# An antibody Fv against the strand and helices of a DUF2283 protein

The binder covered a mixed surface on its target, a DUF2283 domain-containing protein: an N-terminal strand, the acidic loop that follows it, and a neighbouring helical patch.

Target sequence: MRIKLDPESNALHIRFAERPIVESEEVTKGLILDFDDQGRVVGLEILNVSEQFSPEDLQSIQEERPSFNKQD

Starting Fv: VH: QVQLVESGGGLVKPGGSLRLSCAASGFTFSDYYMSWVRQAPGKGLEWVGRIKTKADSYTTDYAAPVKGRFTFSRDDSKNTLYLQMSSLKTEDTALYYCTTLDGIYDIFDDDSGYWGQGTLVTVSS VL: DIQMTQSPSSLSASVGDRVTITCRASQSVEMDLNWYQQKPGKAPKFLIYAAVLLAGGVPSRFRGSGSGTDFTLTISSLQPEDFATYYCQQGKSRPSTFGQGTKVEIK

Structure prediction before any mutation:
Amino acid sequence: MRIKLDPESNALHIRFAERPIVESEEVTKGLILDFDDQGRVVGLEILNVSEQFSPEDLQSIQEERPSFNKQD
Amino acid sequence: QVQLVESGGGLVKPGGSLRLSCAASGFTFSDYYMSWVRQAPGKGLEWVGRIKTKADSYTTDYAAPVKGRFTFSRDDSKNTLYLQMSSLKTEDTALYYCTTLDGIYDIFDDDSGYWGQGTLVTVSS
Amino acid sequence: DIQMTQSPSSLSASVGDRVTITCRASQSVEMDLNWYQQKPGKAPKFLIYAAVLLAGGVPSRFRGSGSGTDFTLTISSLQPEDFATYYCQQGKSRPSTFGQGTKVEIK
Repeated sequence: MRIKLDPESNALHIRFAERPIVESEEVTKGLILDFDDQGRVVGLEILNVSEQFSPEDLQSIQEERPSFNKQD
Repeated sequence: QVQLVESGGGLVKPGGSLRLSCAASGFTFSDYYMSWVRQAPGKGLEWVGRIKTKADSYTTDYAAPVKGRFTFSRDDSKNTLYLQMSSLKTEDTALYYCTTLDGIYDIFDDDSGYWGQGTLVTVSS
Repeated sequence: DIQMTQSPSSLSASVGDRVTITCRASQSVEMDLNWYQQKPGKAPKFLIYAAVLLAGGVPSRFRGSGSGTDFTLTISSLQPEDFATYYCQQGKSRPSTFGQGTKVEIK
């Protein structure tokens, strides 16, 4: 599971699976679903992310990542 | 271990040319936008430009002072970024860094922007 | 071009102090604002991206805030290794531009 932030485009890309994206559909303004070759959802794209999320929301999302810091 | 190693800097007279290289290792170079940033002695950081990836047709953007004189290229098979400089001026004197800034970030990974240690270009009579 | 103005240009602080650096953009850069740390003779180090997110390996005492035109970098308890020059940088508009830097010195 990967969450990619593209600040230049003001977009957030959530990838649920690594299967290739075959088709994409904007289901409502600023929300795009990505599908594999079997019509299963593999990703979500959120546009205008600075309008959709507060800075605190983004920080909370980052804080949910698995911890590796104790091993280093 | 991520490394960016710049080379090709040196002393050159005004009007001259140089080609800088940046050798990358420890990450998937072809997935990253690559940038050049320069720093004149005792001065701040100045963005020089950026080259995107194959997915973006390797499009480039340049700062105004270097546009038309500097050309970025990359060879993804050699993990190498290039800066071709021509018509060099004394104000181009700086330490030139290659870096992965201005990219797309995976907020769940501990990925960080990577910087080389720089290569010095001195343009002097 | 988008101009980035940092304040202050320099400051003196003691270990343990709370330090605040501001960065103002001449027009909105939305969230595309980064912070870098540079020590003398070293390459810059990436600290903060998207105004508020920590780069990998950056201690939690560093915090970014703001959006649009007004941004802040805060160090909650200054450590000896934090004495450096800090730069903000916008990537929203070409050319990308850096602030002039803020030098944080030991008091």

The prefixes H: and L: mark the binder's heavy and light chains, and unprefixed residues belong to the target. Numbering is sequential along each chain, not by an antibody scheme. All structures and binding outcomes here came from computational prediction, not from measurement.

At the start, CDR-H3 made backbone hydrogen bonds with Ile3 and Leu5 of the strand. H:Arg50 and L:Arg94 formed salt bridges with Glu8 in the loop, while CDR-L2 lay against the helix bearing Leu58, Gln59 and Gln62. Each step mutated the incumbent, the best design so far, and was compared with it.

## The light-chain loops and the rim

Step 1 combined L:E30T with L:L54F and was predicted to strengthen binding. In CDR-L1, L:Glu30 had packed on Asn10, whereas threonine only grazed Ser50. In CDR-L2, L:Phe54 kept the backbone hydrogen bond to Gln62 and added packing on Phe68. Aromatic contact may have helped, as may removing an acid near an acidic loop, but the effects could not be separated. Both mutations passed into the incumbent.

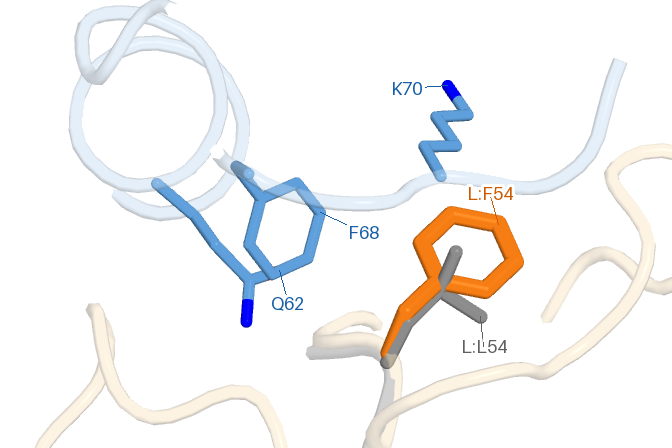
L:L54F near Gln62, Phe68 and Lys70, with the old side chain gray, the new one orange and target residues blue. Dashes in these pictures mark polar contacts in a single prediction; the description keeps to bonds found in a majority of the models.

Step 2, H:D110S with L:L53Q, was predicted to weaken binding. H:Asp110 of CDR-H3 had brushed Ser67, Phe68 and Asn69, and serine made no lasting contact. L:Leu53 had packed on Leu58, Gln59 and Gln62. Glutamine kept the packing on Gln62 and hydrogen-bonded to the Leu58 backbone, but framework residue L:Tyr49 lost its hydrogen bond to Gln62. The polar replacement may have repaid the lost packing poorly. Neither mutation was kept.

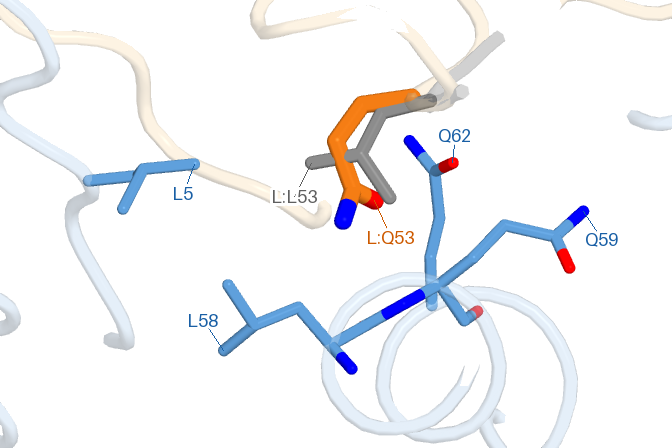
L:L53Q among Leu5, Leu58, Gln59 and Gln62.

In step 3, H:Y33D and H:D110L gave a variant predicted to bind more weakly, and it was dropped. H:Tyr33 of CDR-H1 had made no steady contact, but aspartate put a negative charge close to Glu8. H:Leu110 lost the aspartate's light contacts with the target's tail. Repulsion was a plausible cause, though not an isolated one.

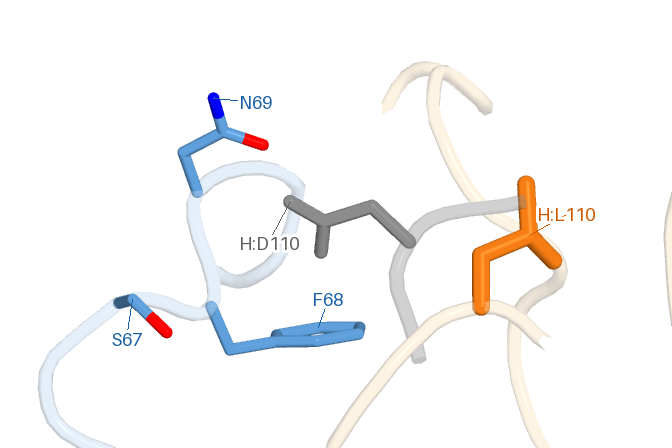
H:D110L beside Ser67, Phe68 and Asn69.

## The strand and the Gln62 contact

Step 4 paired H:I104Y with L:T30P, and binding was predicted to weaken. Like isoleucine, H:Tyr104 in CDR-H3 packed on Lys4 and Asp6, and it added a hydrogen bond to Lys4. L:Pro30 grazed Ser50 much as threonine had. These contacts did not explain the decline, and the incumbent stood.

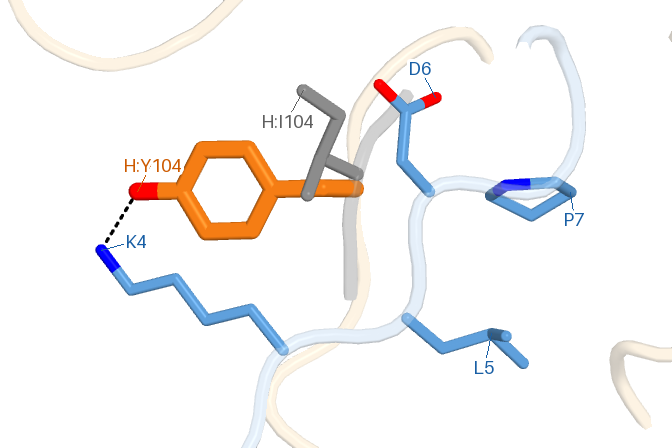
H:I104Y alongside Lys4, Leu5, Asp6 and Pro7.

L:Y49H, made alone in step 5, was predicted to weaken binding. The tyrosine had hydrogen-bonded to Gln62, while histidine held no steady contact, probably because it was too short. H:Tyr105 picked up a hydrogen bond to Gln62 but lost its packing on Pro7. Tyrosine was retained.

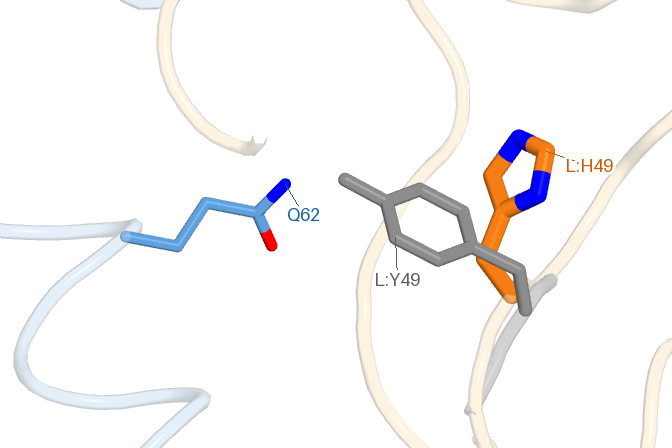
L:Y49H opposite Gln62.

With H:I104V in step 6, predicted binding was essentially unchanged. Valine packed on Lys4 and Asp6 just as isoleucine had, suggesting that a smaller branched side chain covered this part of the strand adequately. The incumbent kept isoleucine.

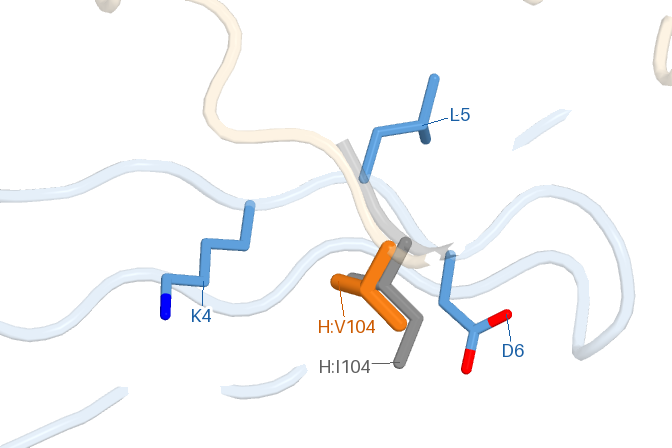
H:I104V next to Lys4, Leu5 and Asp6.

## CDR-L2 between the strand and the helices

Step 7 introduced L:A50W, and the variant was predicted to bind more tightly. Alanine had only just reached Leu5, whereas tryptophan packed on Leu5, Pro7, Asn10 and Ser50. Its broad indole ring appeared to fill underused space between strand, loop and helix. Neighbours adjusted: L:Tyr49 gained packing on Leu5 and H:Asp106 on Lys4, L:Met31 shifted from Leu58 to Pro55, and L:Asp32 left Pro7. This variant became the incumbent.

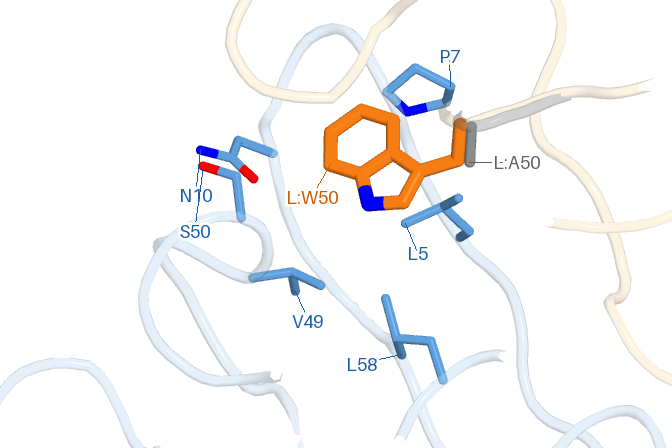
L:A50W amid Leu5, Pro7, Asn10, Val49, Ser50 and Leu58.

Step 8, L:W50S with L:L53T, was predicted to weaken binding greatly and was discarded. No reliable pose emerged, so new contacts could not be read. Small polar residues had replaced both the ring over Leu5 and Pro7 and the leucine against Leu58 and Gln62, presumably removing much of the nonpolar contact.

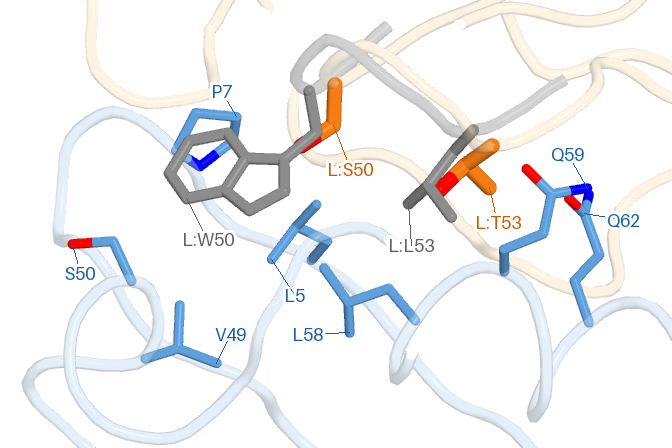
L:W50S and L:L53T with Leu5, Pro7, Val49, Ser50, Leu58, Gln59 and Gln62.

Step 9 made the single mutation L:L53I, which was predicted to weaken binding. Isoleucine still packed on Gln62 but no longer on Leu58, and L:Tyr49 lost its hydrogen bond to Gln62. A new hydrogen bond from L:Arg63 to Gln59 did not make up the difference. Since leucine and isoleucine are isomers, the position seemed to depend on shape as well as hydrophobicity. Leucine stayed.

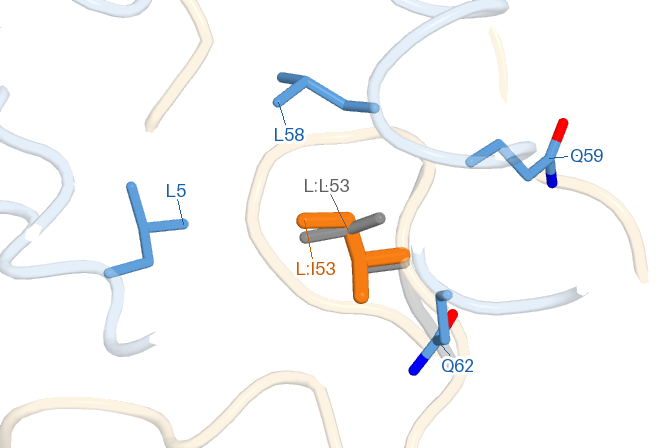
L:L53I facing Leu5, Leu58, Gln59 and Gln62.

For L:L53N in step 10, the prediction was weaker binding, and the incumbent was unchanged. Asparagine hydrogen-bonded to Gln62 and the Leu58 backbone and still packed on Gln62. However, packing on Leu58 disappeared, along with that of L:Val52 on Gln59 and a backbone hydrogen bond from H:Ile107 to Gln62. An amide must shed water to bind, which may be why its hydrogen bonds did not offset the lost nonpolar contact.

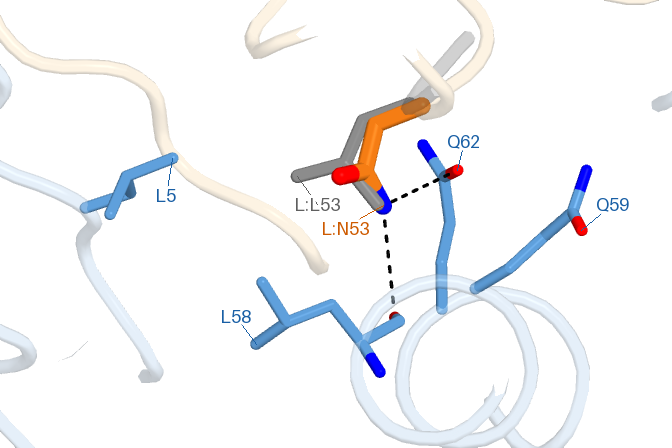
L:L53N with Leu5, Leu58, Gln59 and Gln62 around it.

Step 11 joined L:Y49L to L:L53I and was predicted to bind more weakly. L:Leu49 could not make the tyrosine's hydrogen bond to Gln62 and only skimmed Leu5, while L:Ile53 again missed Leu58. A salt bridge between L:Arg63 and Glu63 also vanished. Because L:L53I was unfavorable alone, the separate cost of L:Y49L remained unknown. Both were set aside.

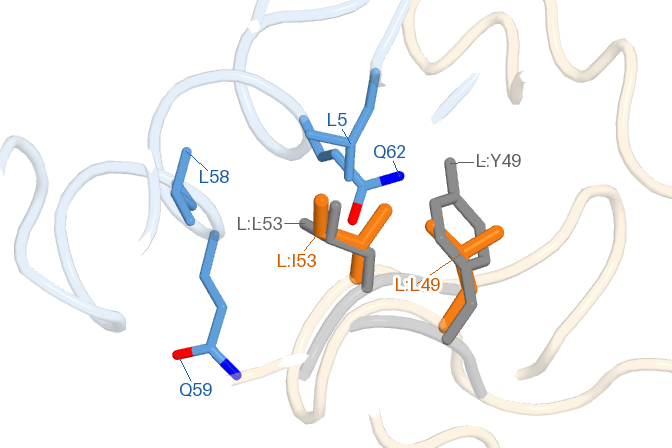
L:L53I and L:Y49L near Leu5, Leu58, Gln59 and Gln62.

## CDR-H3 and CDR-L2 across the interface

Step 12 brought together H:D106P and L:L53S, which were predicted to weaken binding severely. The variant could not be placed on the target with confidence and was rejected. H:Asp106 had packed on Lys4, between residues that paired with the target's backbone, so proline may have distorted that pairing. Serine was also probably too small to replace leucine against Leu58. Either could have contributed.

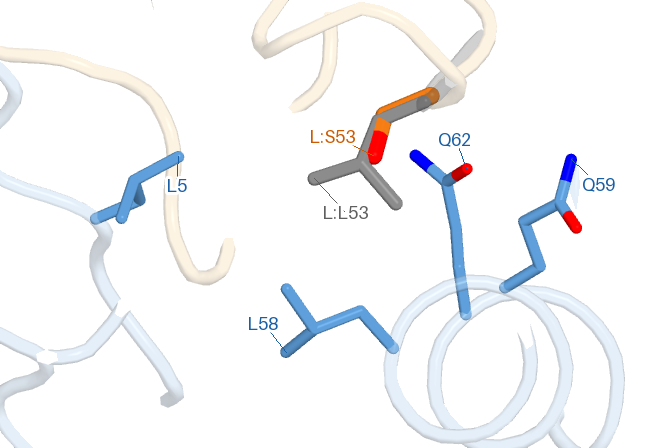
L:L53S laid onto the incumbent's pose, with Leu5, Leu58, Gln59 and Gln62.

In step 13, H:I107L and H:F108Q were together predicted to strengthen binding. H:Leu107 preserved the backbone pairing with Ile3 and packed on Leu5 and Ile61 instead of Ile3, although the hydrogen bond to Gln62 was lost. H:Phe108 had packed on Ile3, Ile61, Gln62 and Arg65. Glutamine kept only the Ile3 packing but added a hydrogen bond to that residue's backbone. Nearby, H:Tyr105 gained packing on Leu5, and H:Asp110 hydrogen-bonded to Ser67. CDR-H3 may have seated better along the strand, though neither mutation could be credited alone. Both were carried forward.

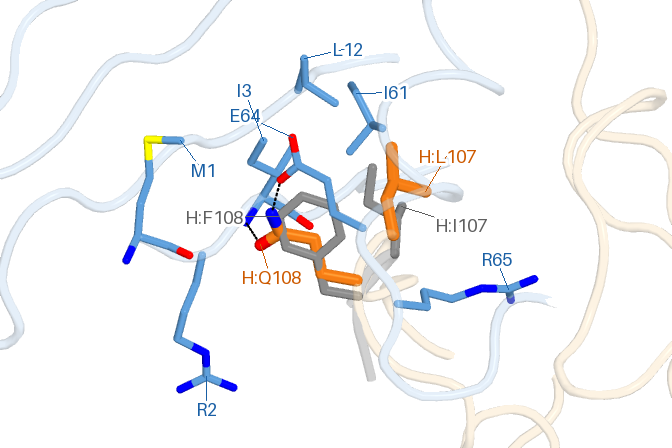
H:F108Q and H:I107L with Met1, Arg2, Ile3, Leu12, Ile61, Glu64 and Arg65.

Step 14, L:W50A with L:V52D, was predicted to bind far more weakly and yielded no trustworthy pose. The tryptophan had covered Leu5, Pro7, Asn10, Val49 and Ser50, and the valine had packed on Pro55. Earlier designs had docked with alanine at L:50, so losing the ring may not have been the whole cause, and a charge against Pro55 could have added to it. The incumbent remained.

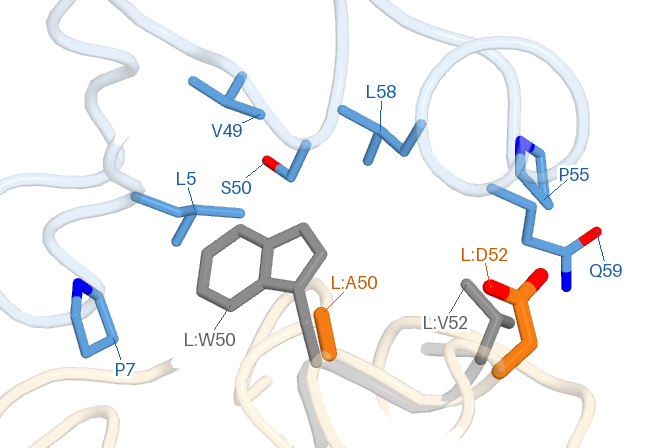
L:W50A and L:V52D laid onto the incumbent's pose, with Leu5, Pro7, Val49, Ser50, Pro55, Leu58 and Gln59.

H:D106V, in step 15, made no appreciable difference to predicted binding and was not adopted. Valine packed on Lys4 as aspartate had, suggesting that the negative charge was dispensable. H:Leu107 gained packing on Ile3 and H:Gln108 a hydrogen bond to the Met1 backbone, without evident benefit.

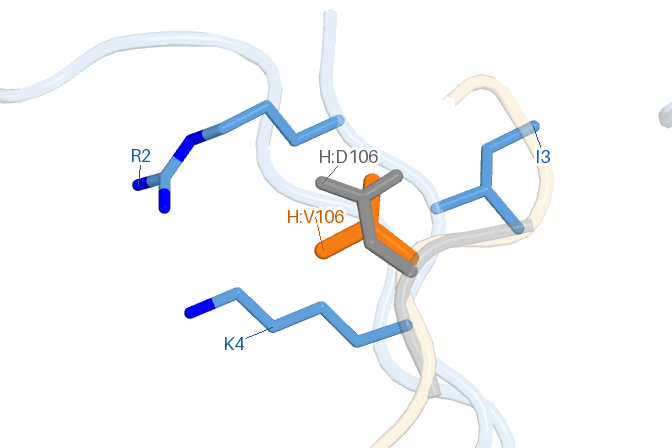
H:D106V beside Arg2, Ile3 and Lys4.

## The whole interface

The best design came from step 13 and carried H:I107L, H:F108Q, L:E30T, L:A50W and L:L54F. It was predicted to bind far more tightly than the starting Fv, with moderate confidence in the modelled interface.

Final Fv: VH: QVQLVESGGGLVKPGGSLRLSCAASGFTFSDYYMSWVRQAPGKGLEWVGRIKTKADSYTTDYAAPVKGRFTFSRDDSKNTLYLQMSSLKTEDTALYYCTTLDGIYDLQDDDSGYWGQGTLVTVSS VL: DIQMTQSPSSLSASVGDRVTITCRASQSVTMDLNWYQQKPGKAPKFLIYWAVLFAGGVPSRFRGSGSGTDFTLTISSLQPEDFATYYCQQGKSRPSTFGQGTKVEIK

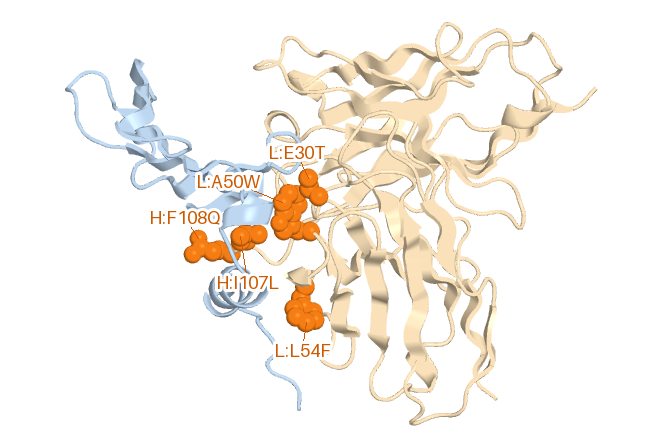
The final complex, with the target pale blue, the binder pale orange and side chains that differ from the start as orange spheres.

Along the strand, the predictions favored a CDR-H3 whose backbone paired with Ile3 and Leu5, with leucine at H:107 and glutamine at H:108 as a combination. Valine was tolerated at H:104 and H:106. Around Glu8, the favored design placed the positive charges of H:Arg50, H:Lys52 and L:Arg94, while H:Asp110 engaged Arg65 and Ser67 at the rim.

On the light chain, the predictions favored a large aromatic ring at L:50 over Leu5 and Pro7, leucine at L:53 against Leu58, and tyrosine at L:49 to reach Gln62. Every variant that replaced either of the last two was predicted to bind more weakly, even when it gained hydrogen bonds. L:Thr30 and L:Phe54 were supported only as a pair.

The clearest changes to avoid were a polar or differently branched residue at L:53 and a shorter one at L:49. On evidence from paired mutations, the predictions also disfavored a small residue at L:50, an acid near Glu8 or Pro55, and proline within the strand-pairing segment of CDR-H3.